# Mutating a minibinder against a Streptosporangiaceae phosphodiesterase

The target was a phosphodiesterase from Streptosporangiaceae.

Target sequence: MGEGQVISAVGGGLAAVGKAAARLRRGRPLHPNGLVLRATLRLQGCSRPLGAAFLDEPATLTGLARLSRAAGFPSPLPDILGLAVRWPVDASQTAGRADGDVCDLLLATTGHTVLGRRLLRPARRWAPGLYGSVLPYAAGPRRVLLGAIARSSWSAPANLDALARRVEEGPLPFDLIVAPLLGPWQRFGLLDLTGPALPDSAEPIRFDPVRHPIPGLEPAGVFQRLREPVYEAAQQVPDRGEAPSSHTTARGRR

Starting binder: MSPIQKLFNALAEYMGGNEELYRKYGEIKEKVFKKYPDKSEEARTFLTIQLFIAYLDLKEEAER

A model of the two together, with the target as the first chain:
């Protein structure tokens, strides 16, 4: 993709960011902007090992996920969509959830190319679509991006009511994908989200991929040194007016 | 301080006076600001920083 095409693809994200910032300056959001669902991760492993058990070894993990509208604009306006997933650390996945550490994976709608997948992009539908980490991870000696593809076997307009109705019809299937920083995506597993759907509350679950890392996958690169401000800017662009920012600022920046 | 300003301050700290990094940041900024004159300065700055961070990660990976 040429430089002009990359800048043009991100232009849609700029519009969503600007609208979210305007809503933030006016105060609190009027409605919840996400739904919480049950998540089942069926890891299959990459065809060639990458150096992390999450990517390389089969497993079934269960937990929670949240699908969200990042900026909170009304449908049918496009929005940056979020997919966050939390599950217990693998050693405790068959034990009680309240007693174990958790892993968090935070994804949002991005472009598709090598550069574009590092940039947020608005979407009009929950599926089909590409949700990417933007944040690179170290998997052994390799740098990778994580992602999920909402499969084309289902679709719903990017509003929470349509999502909730779709959840009643059955699971929301995704492919779990990984790419070397300069290479193509490959699938390493499946993710199914199932009901019952719960609306996001005034105190939504805080997903933190840095404080709740996936074993063997460390946040990496320049993004690591800037992670607090970048996460704050990207996430708060969609949700800054929703609640006091005390739970986001508790991430220890200063 | 706004989240965008916090982000820029963190990036400036990372660049640490490195003239080549500031020059590259300026090149990206100039192209973004010229391409999107109707967008807010905040939005254009955020895009510039995102593109620069992506550039740095790709450059580092290519040099590995």
């Amino acid at each position: 993709m040429g430089e002009g095409q990359v800048i043009s693809a991100v232009g849609g994200g700029l519009a969503a960011v600007g609208k979210a910032a305007a809503r933030l300056r006016r105060g609190r959001p009027l409605h919840p902007n996400g739904l919480v669902l049950r998540a089942t991760l069926r890891l299959q492993g990459c065809s060639r090992p990458l150096g992390a058990a999450f990517l390389d070894e089969p497993a079934t993990l269960t937990g929670l996920a949240r699908l969200s509208r990042a900026a909170g604009f009304p449908s049918p306006l496009p929005d940056i969509l979020g997919l966050a997933v939390r599950w217990p650390v693998d050693a405790s996945q068959t034990a009680g959830r309240a007693d174990g550490d958790v892993c968090d994976l935070l994804l949002a709608t991005t472009g598709h190319t090598v550069l574009g997948r590092r940039l947020l992009r608005p979407a009009r539908r929950w599926a089909p679509g590409l949700y990417g980490s933007v944040l690179p991870y170290a998997a052994g000696p390799r740098r990778v991006l994580l992602g999920a593809i909402a499969r084309s076997s289902w679709s719903a307009p990017a509003n929470l009511d349509a999502l909730a109705r779709r959840v009643e019809e059955g699971p929301l299937p995704f492919d779990l994908i990984v790419a070397p920083l300069l290479g193509p995506w490959q699938r390493f597993g499946l993710l199914d989200l199932t009901g019952p759907a719960l609306p996001d509350s005034a105190e939504p679950i805080r997903f933190d991929p840095v404080r709740h890392p996936i074993p063997g996958l460390e946040p990496a690169g320049v993004f690591q040194r800037l992670r607090e401000p970048v996460y704050e800017a990207a996430q708060q662009v969609p949700d800054r007016g929703e609640a006091p920012s005390s739970h986001t600022t508790a991430r220890g920046r200063r | 301080m706004s989240p965008i300003q916090k982000l820029f301050n963190a990036l400036a700290e990372y660049m640490g006076g490195n003239e080549e990094l500031y020059r590259k940041y300026g090149e990206i900024k100039e192209k973004v600001f010229k391409k999107y004159p109707d967008k807010s300065e905040e939005a254009r700055t955020f895009l510039t920083i995102q593109l620069f961070i992506a550039y740095l990660d790709l450059k580092e990976e290519a040099e590995r």

All structures and binding outcomes here were computed from modelled interfaces, not measured.

## L to M at position 56

Binder L56, in helix 3, lay against target V222. Given M there, the model expected essentially unaltered binding, and the parent sequence stayed. The pose shifted and M56 met target F223, while binder D57 lost a backbone hydrogen bond to target V222. New packing elsewhere may have offset that loss.

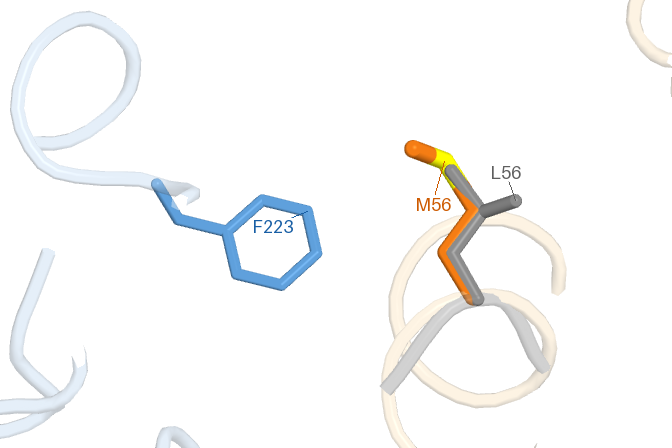
L to M at position 56 beside target F223, with the old side chain gray, the new one orange and target residues blue. Throughout, dashed lines are the polar contacts of just the one model drawn; a bond that most other predictions lack is treated as absent in the text.

## A to L at position 62

Binder A62, late in helix 3, had no lasting target contact. In terms of predicted binding, L was an improvement and was carried forward. L62 reached target L182, and this added hydrophobic contact probably helped, although binder E60 lost its salt bridge to target R143.

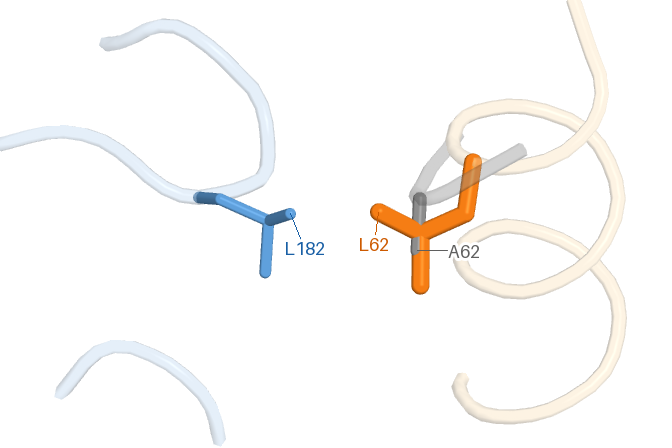
A to L at position 62, with target L182.

## A to Q at position 54

Binder A54, in helix 3, sat against target R118. The predicted outcome for Q, compared with the parent sequence, was a large loss, and it was discarded. The variant could not be placed reliably; a longer, polar side chain may not have fitted.

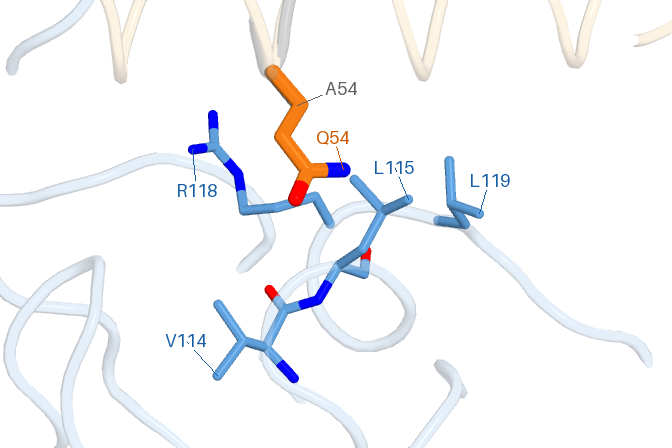
A to Q at position 54, overlaid on the parent pose near target L115, R118 and L119.

## Y to I at position 14 and A to V at position 54

Binder Y14, in helix 1, touched target V222 and L226, and binder A54 touched target R118. Where I and V replaced them, predicted affinity was preserved, and neither was kept. I14 retained only L226, while V54 still met R118. Gains and losses elsewhere perhaps cancelled.

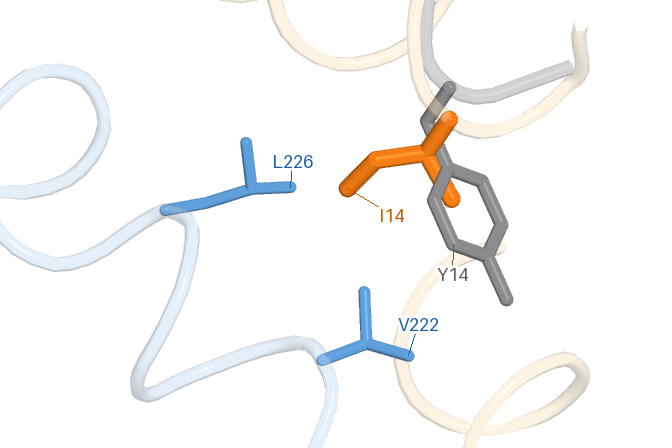
Y to I at position 14, with target V222 and L226.

## L to D at position 7 and A to E at position 10

In helix 1, binder L7 contacted target V230, and binder A10 contacted target L226. Swapped into the parent sequence, the two acids impaired predicted binding and were dropped. D7 and E10 formed salt bridges with target R25 and R227 respectively, which apparently could not repay the disruption of hydrophobic packing.

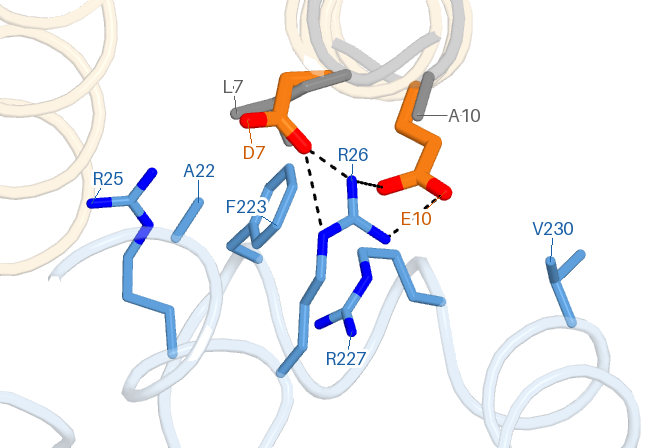
L to D at position 7 and A to E at position 10, with target R25, F223, R227 and V230.

## K to A at position 6

Binder K6, in helix 1, had no consistent target partner. Given A, the model expected much the same binding, so the parent sequence stood. A6 only grazed target V230 and A233, probably too lightly to matter.

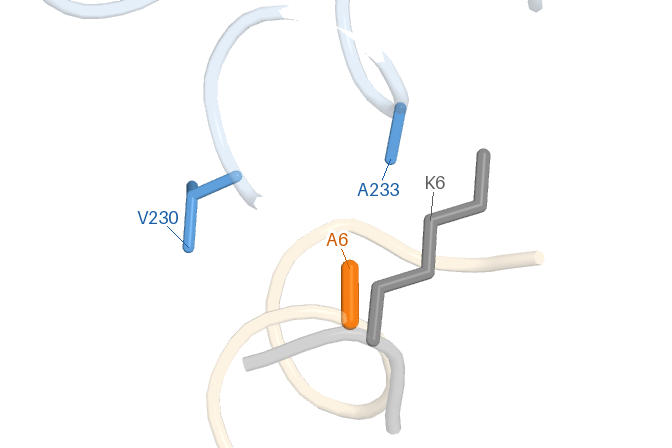
K to A at position 6, with target V230 and A233.

## I to M at position 53 and L to I at position 58

In helix 3, binder I53 touched target F223 and L226, and binder L58 touched target L181 and L182. In terms of predicted binding, M and I together were neither a gain nor a loss, and were not retained. M53 added target V230 while I58 gave up L181, plausibly an even trade.

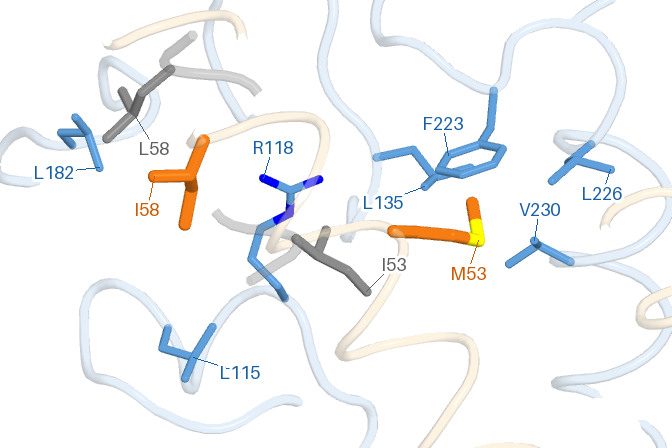
I to M at position 53 and L to I at position 58, with target L182, F223, L226 and V230.

## I to Y at position 53 and D to N at position 57

Binder I53 rested on target F223 and L226. Binder D57 formed a salt bridge with target R118 and a hydrogen bond to the backbone of target V222. The computed outcome for Y and N was a heavy loss against the parent sequence, which stayed. No dependable pose emerged. The bulky ring, the missing charge or both could have been responsible.

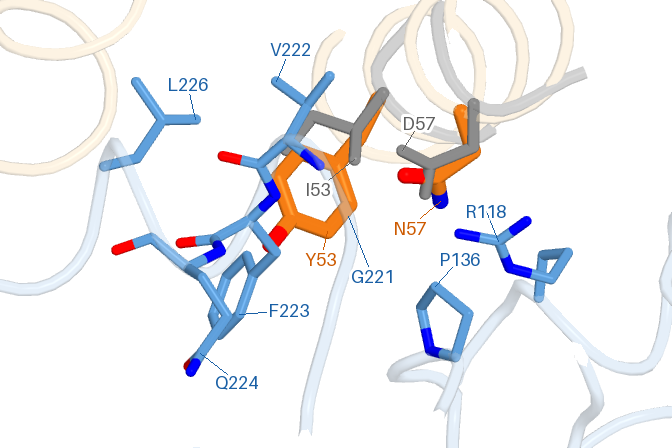
I to Y at position 53 and D to N at position 57, overlaid on the parent pose near target R118, V222 and F223.

## L to K at position 51

Binder L51, in helix 3, contacted target L115 and L119. Where K replaced it, predicted affinity climbed, giving a new parent sequence. In a shifted pose, K51 kept only L119. Lysine can pack through its carbon chain while leaving its charge in water, but the contacts did not explain the gain.

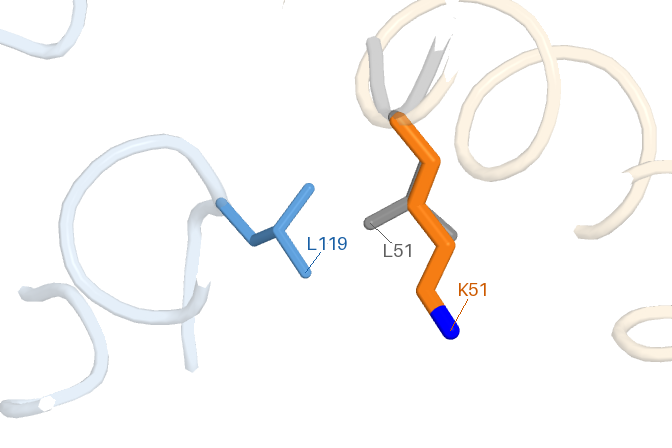
L to K at position 51, with target L119.

## Y to I at position 14 and A to V at position 54, with K51

Binder Y14 still touched target V222 and L226, and binder A54 still touched target R118. Swapped into this parent sequence, I and V weakened modelled binding and were rejected. I14 met L226 and V54 met R118 as before, but the binder adopted a different pose. The pair's effect seemed to depend on position 51.

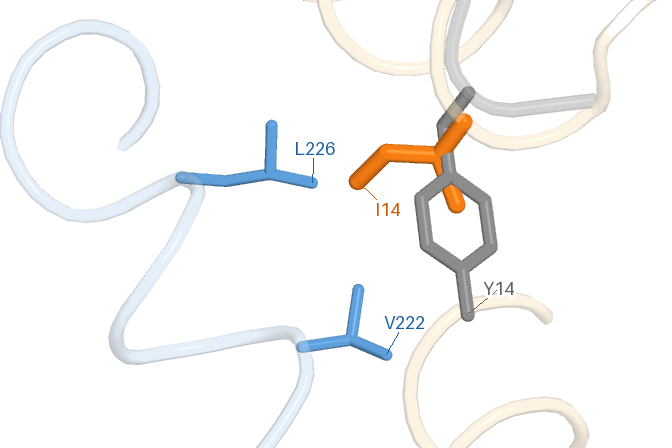
Y to I at position 14, beside target V222 and L226.

## E to D at position 60

Binder E60, in helix 3, now formed a salt bridge with target R225. Given D, the model expected greatly diminished binding, so E stayed. D60 paired with target R143 instead, and binder F46 left target L77. The shorter acid may have drawn the binder into a poorer position.

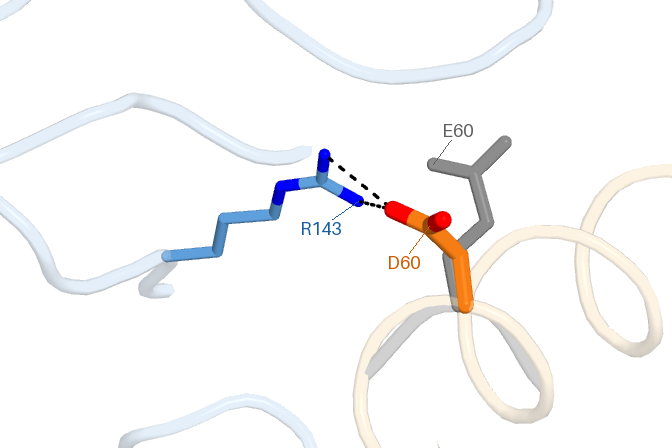
E to D at position 60, with target R143.

## E to K at position 60

This mutation reversed the charge of binder E60, the partner of target R225. In terms of predicted binding, it was a step backward and was discarded. K60 found no stable contact, and binder L11 and Y14 lost target L226. Repulsion from the target's arginines was a plausible cause.

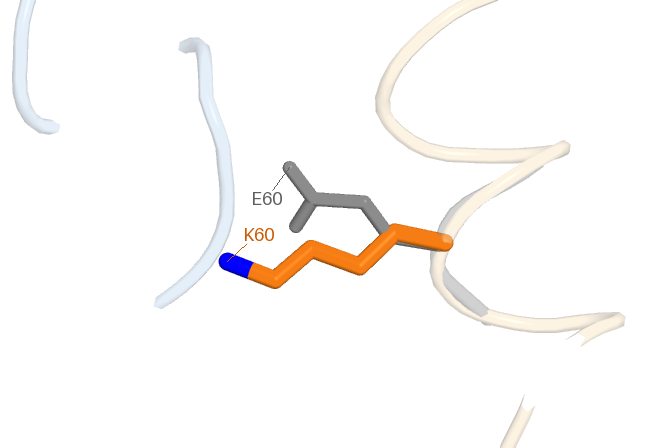
E to K at position 60, with no target residue near enough to draw.

## L to I at position 47 and E to I at position 60

Binder L47, in helix 3, touched target L77, while binder E60 paired with target R225. The predicted outcome for two isoleucines was a loss, and the parent sequence stood. I47 had no regular partner, and I60 merely brushed target V222. Losing the R225 bridge, as every position 60 variant did, may have mattered, though neither mutation was tested alone.

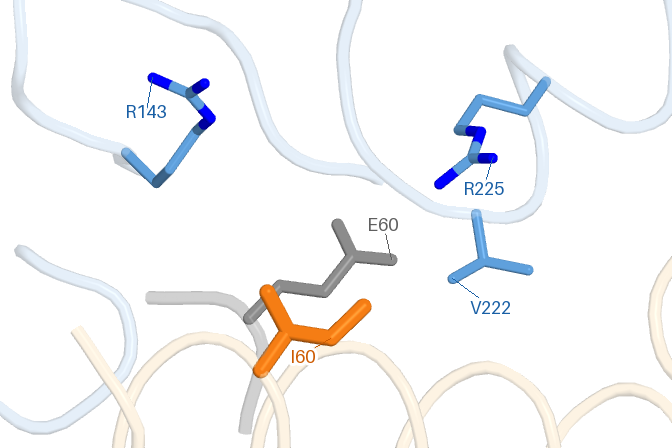
E to I at position 60, with target R143, V222 and R225.

## K to A at position 6 and L to I at position 58

Binder K6 skimmed target V230, and binder L58 lay against target L182. Where A and I were introduced, predicted affinity rose, and both were kept. A6 lightly touched target P229, V230 and A233, while I58 held L182. Binder P3 gained target A234, and binder L7 gained target L226 and V230, suggesting a better seated helix 1. Both mutations had appeared in neutral variants, and neither could take sole credit.

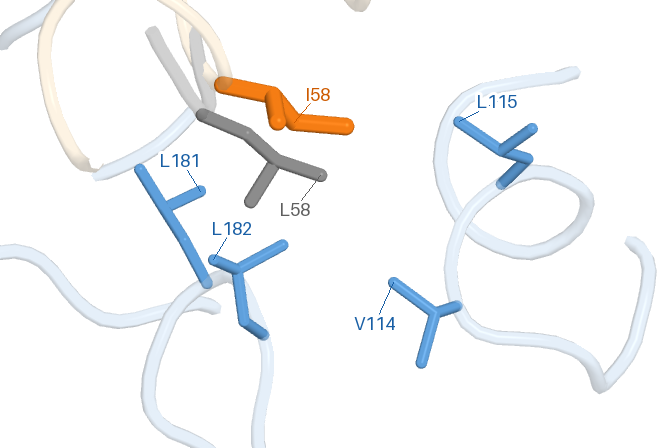
L to I at position 58, with target V114, L115, L181 and L182.

## F to K at position 8 and I to L at position 49

Neither binder F8, in helix 1, nor binder I49, in helix 3, touched the target consistently. Swapped into the parent sequence, K and L boosted predicted binding and were carried forward. They made no lasting contact either, and binder F46 lost target V17, so the contacts left the gain unexplained.

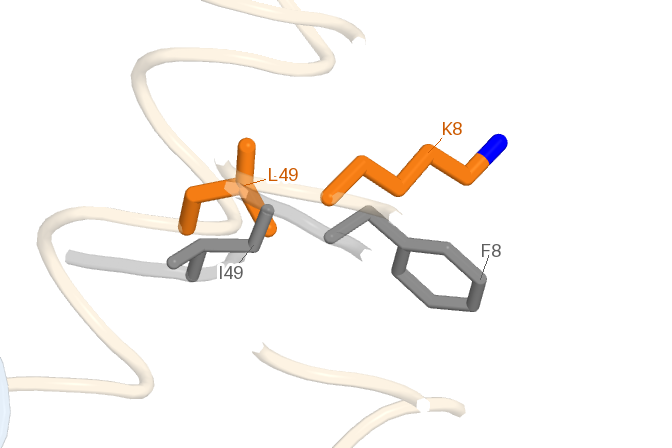
F to K at position 8 and I to L at position 49, with no target residue near enough to draw.

## I to L at position 4

Binder I4, early in helix 1, touched target I7. Given L, the model expected little change in binding, and I was retained. L4 lost that contact, suggesting that it contributed little.

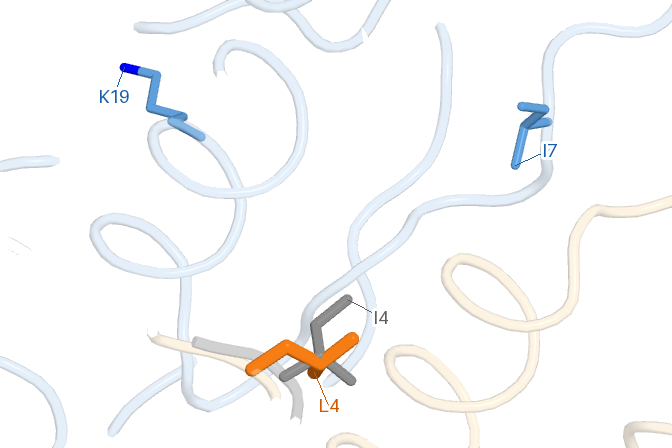
I to L at position 4, with target I7 and K19.

## A to L at position 54

Binder A54 remained against target R118. In terms of predicted binding, L was a step backward and was dropped. L54 still met R118, and binder F46 gained target G12. Together with the Q and V variants, this suggested limited room at position 54.

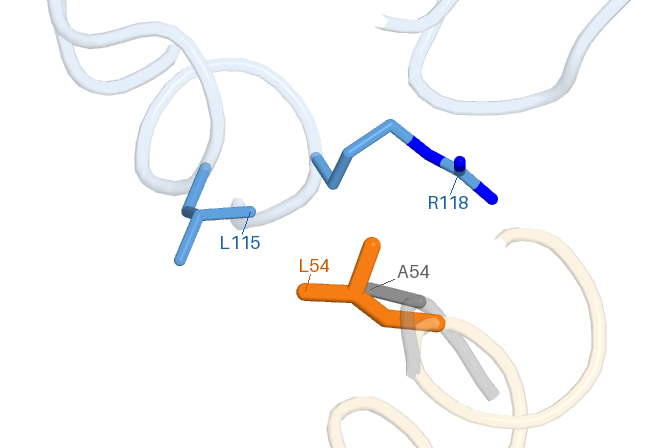
A to L at position 54, with target L115 and R118.

## L to W at position 56 and R to K at position 64

Binder L56 touched target V222. The binder's terminal R64 hydrogen-bonded to the backbone of target P141, near the like charge of target R143. The predicted outcome for W and K was a loss, and neither was kept. Both contacts survived, the close like-charge pairing disappeared, and binder Y14 gained a hydrogen bond to target R225. The contacts offered no clear reason for the decline.

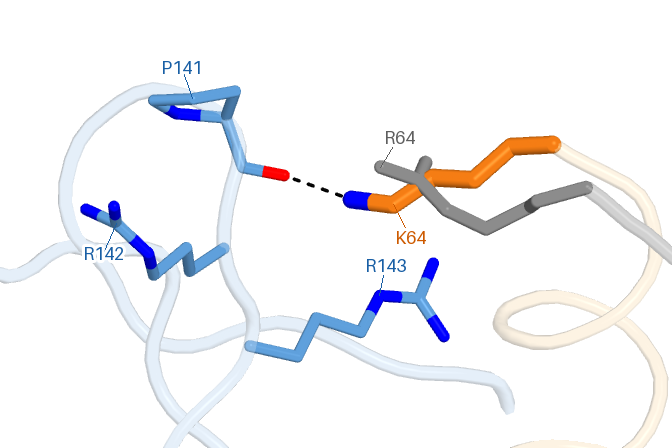
R to K at position 64, with target P141, R142 and R143.

## The final design and what the predictions favored

The best design combined K to A at position 6, F to K at position 8, I to L at position 49, L to K at position 51, L to I at position 58 and A to L at position 62. Its predicted binding was far better than at the start, and its interface was modelled with confidence.

Final binder: MSPIQALKNALAEYMGGNEELYRKYGEIKEKVFKKYPDKSEEARTFLTLQKFIAYLDIKEELER

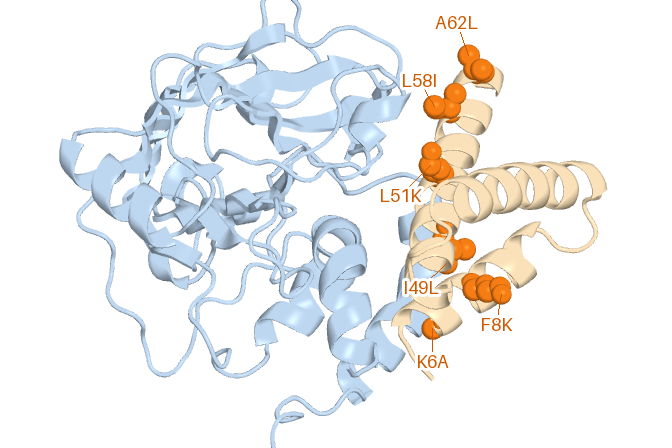
The final complex, with the target pale blue, the binder pale orange and the mutated side chains as orange spheres.

The predictions favored hydrophobic packing along target V222, F223, L226 and V230, supplied by binder L7, A10, L11, Y14, I53 and L56. They also favored aliphatic side chains at binder positions 58 and 62 against target L182, and K over L at position 51 beside target L119.

The target's arginines were best matched by acids. Binder D57 paired with target R118, with a small alanine nearby at position 54, and binder E60 reached target R143 and R225. The predictions argued against bulk at position 54 and against shortening E60 or reversing its charge. They also disfavored acids at positions 7 and 10 together, and Y53 combined with N57.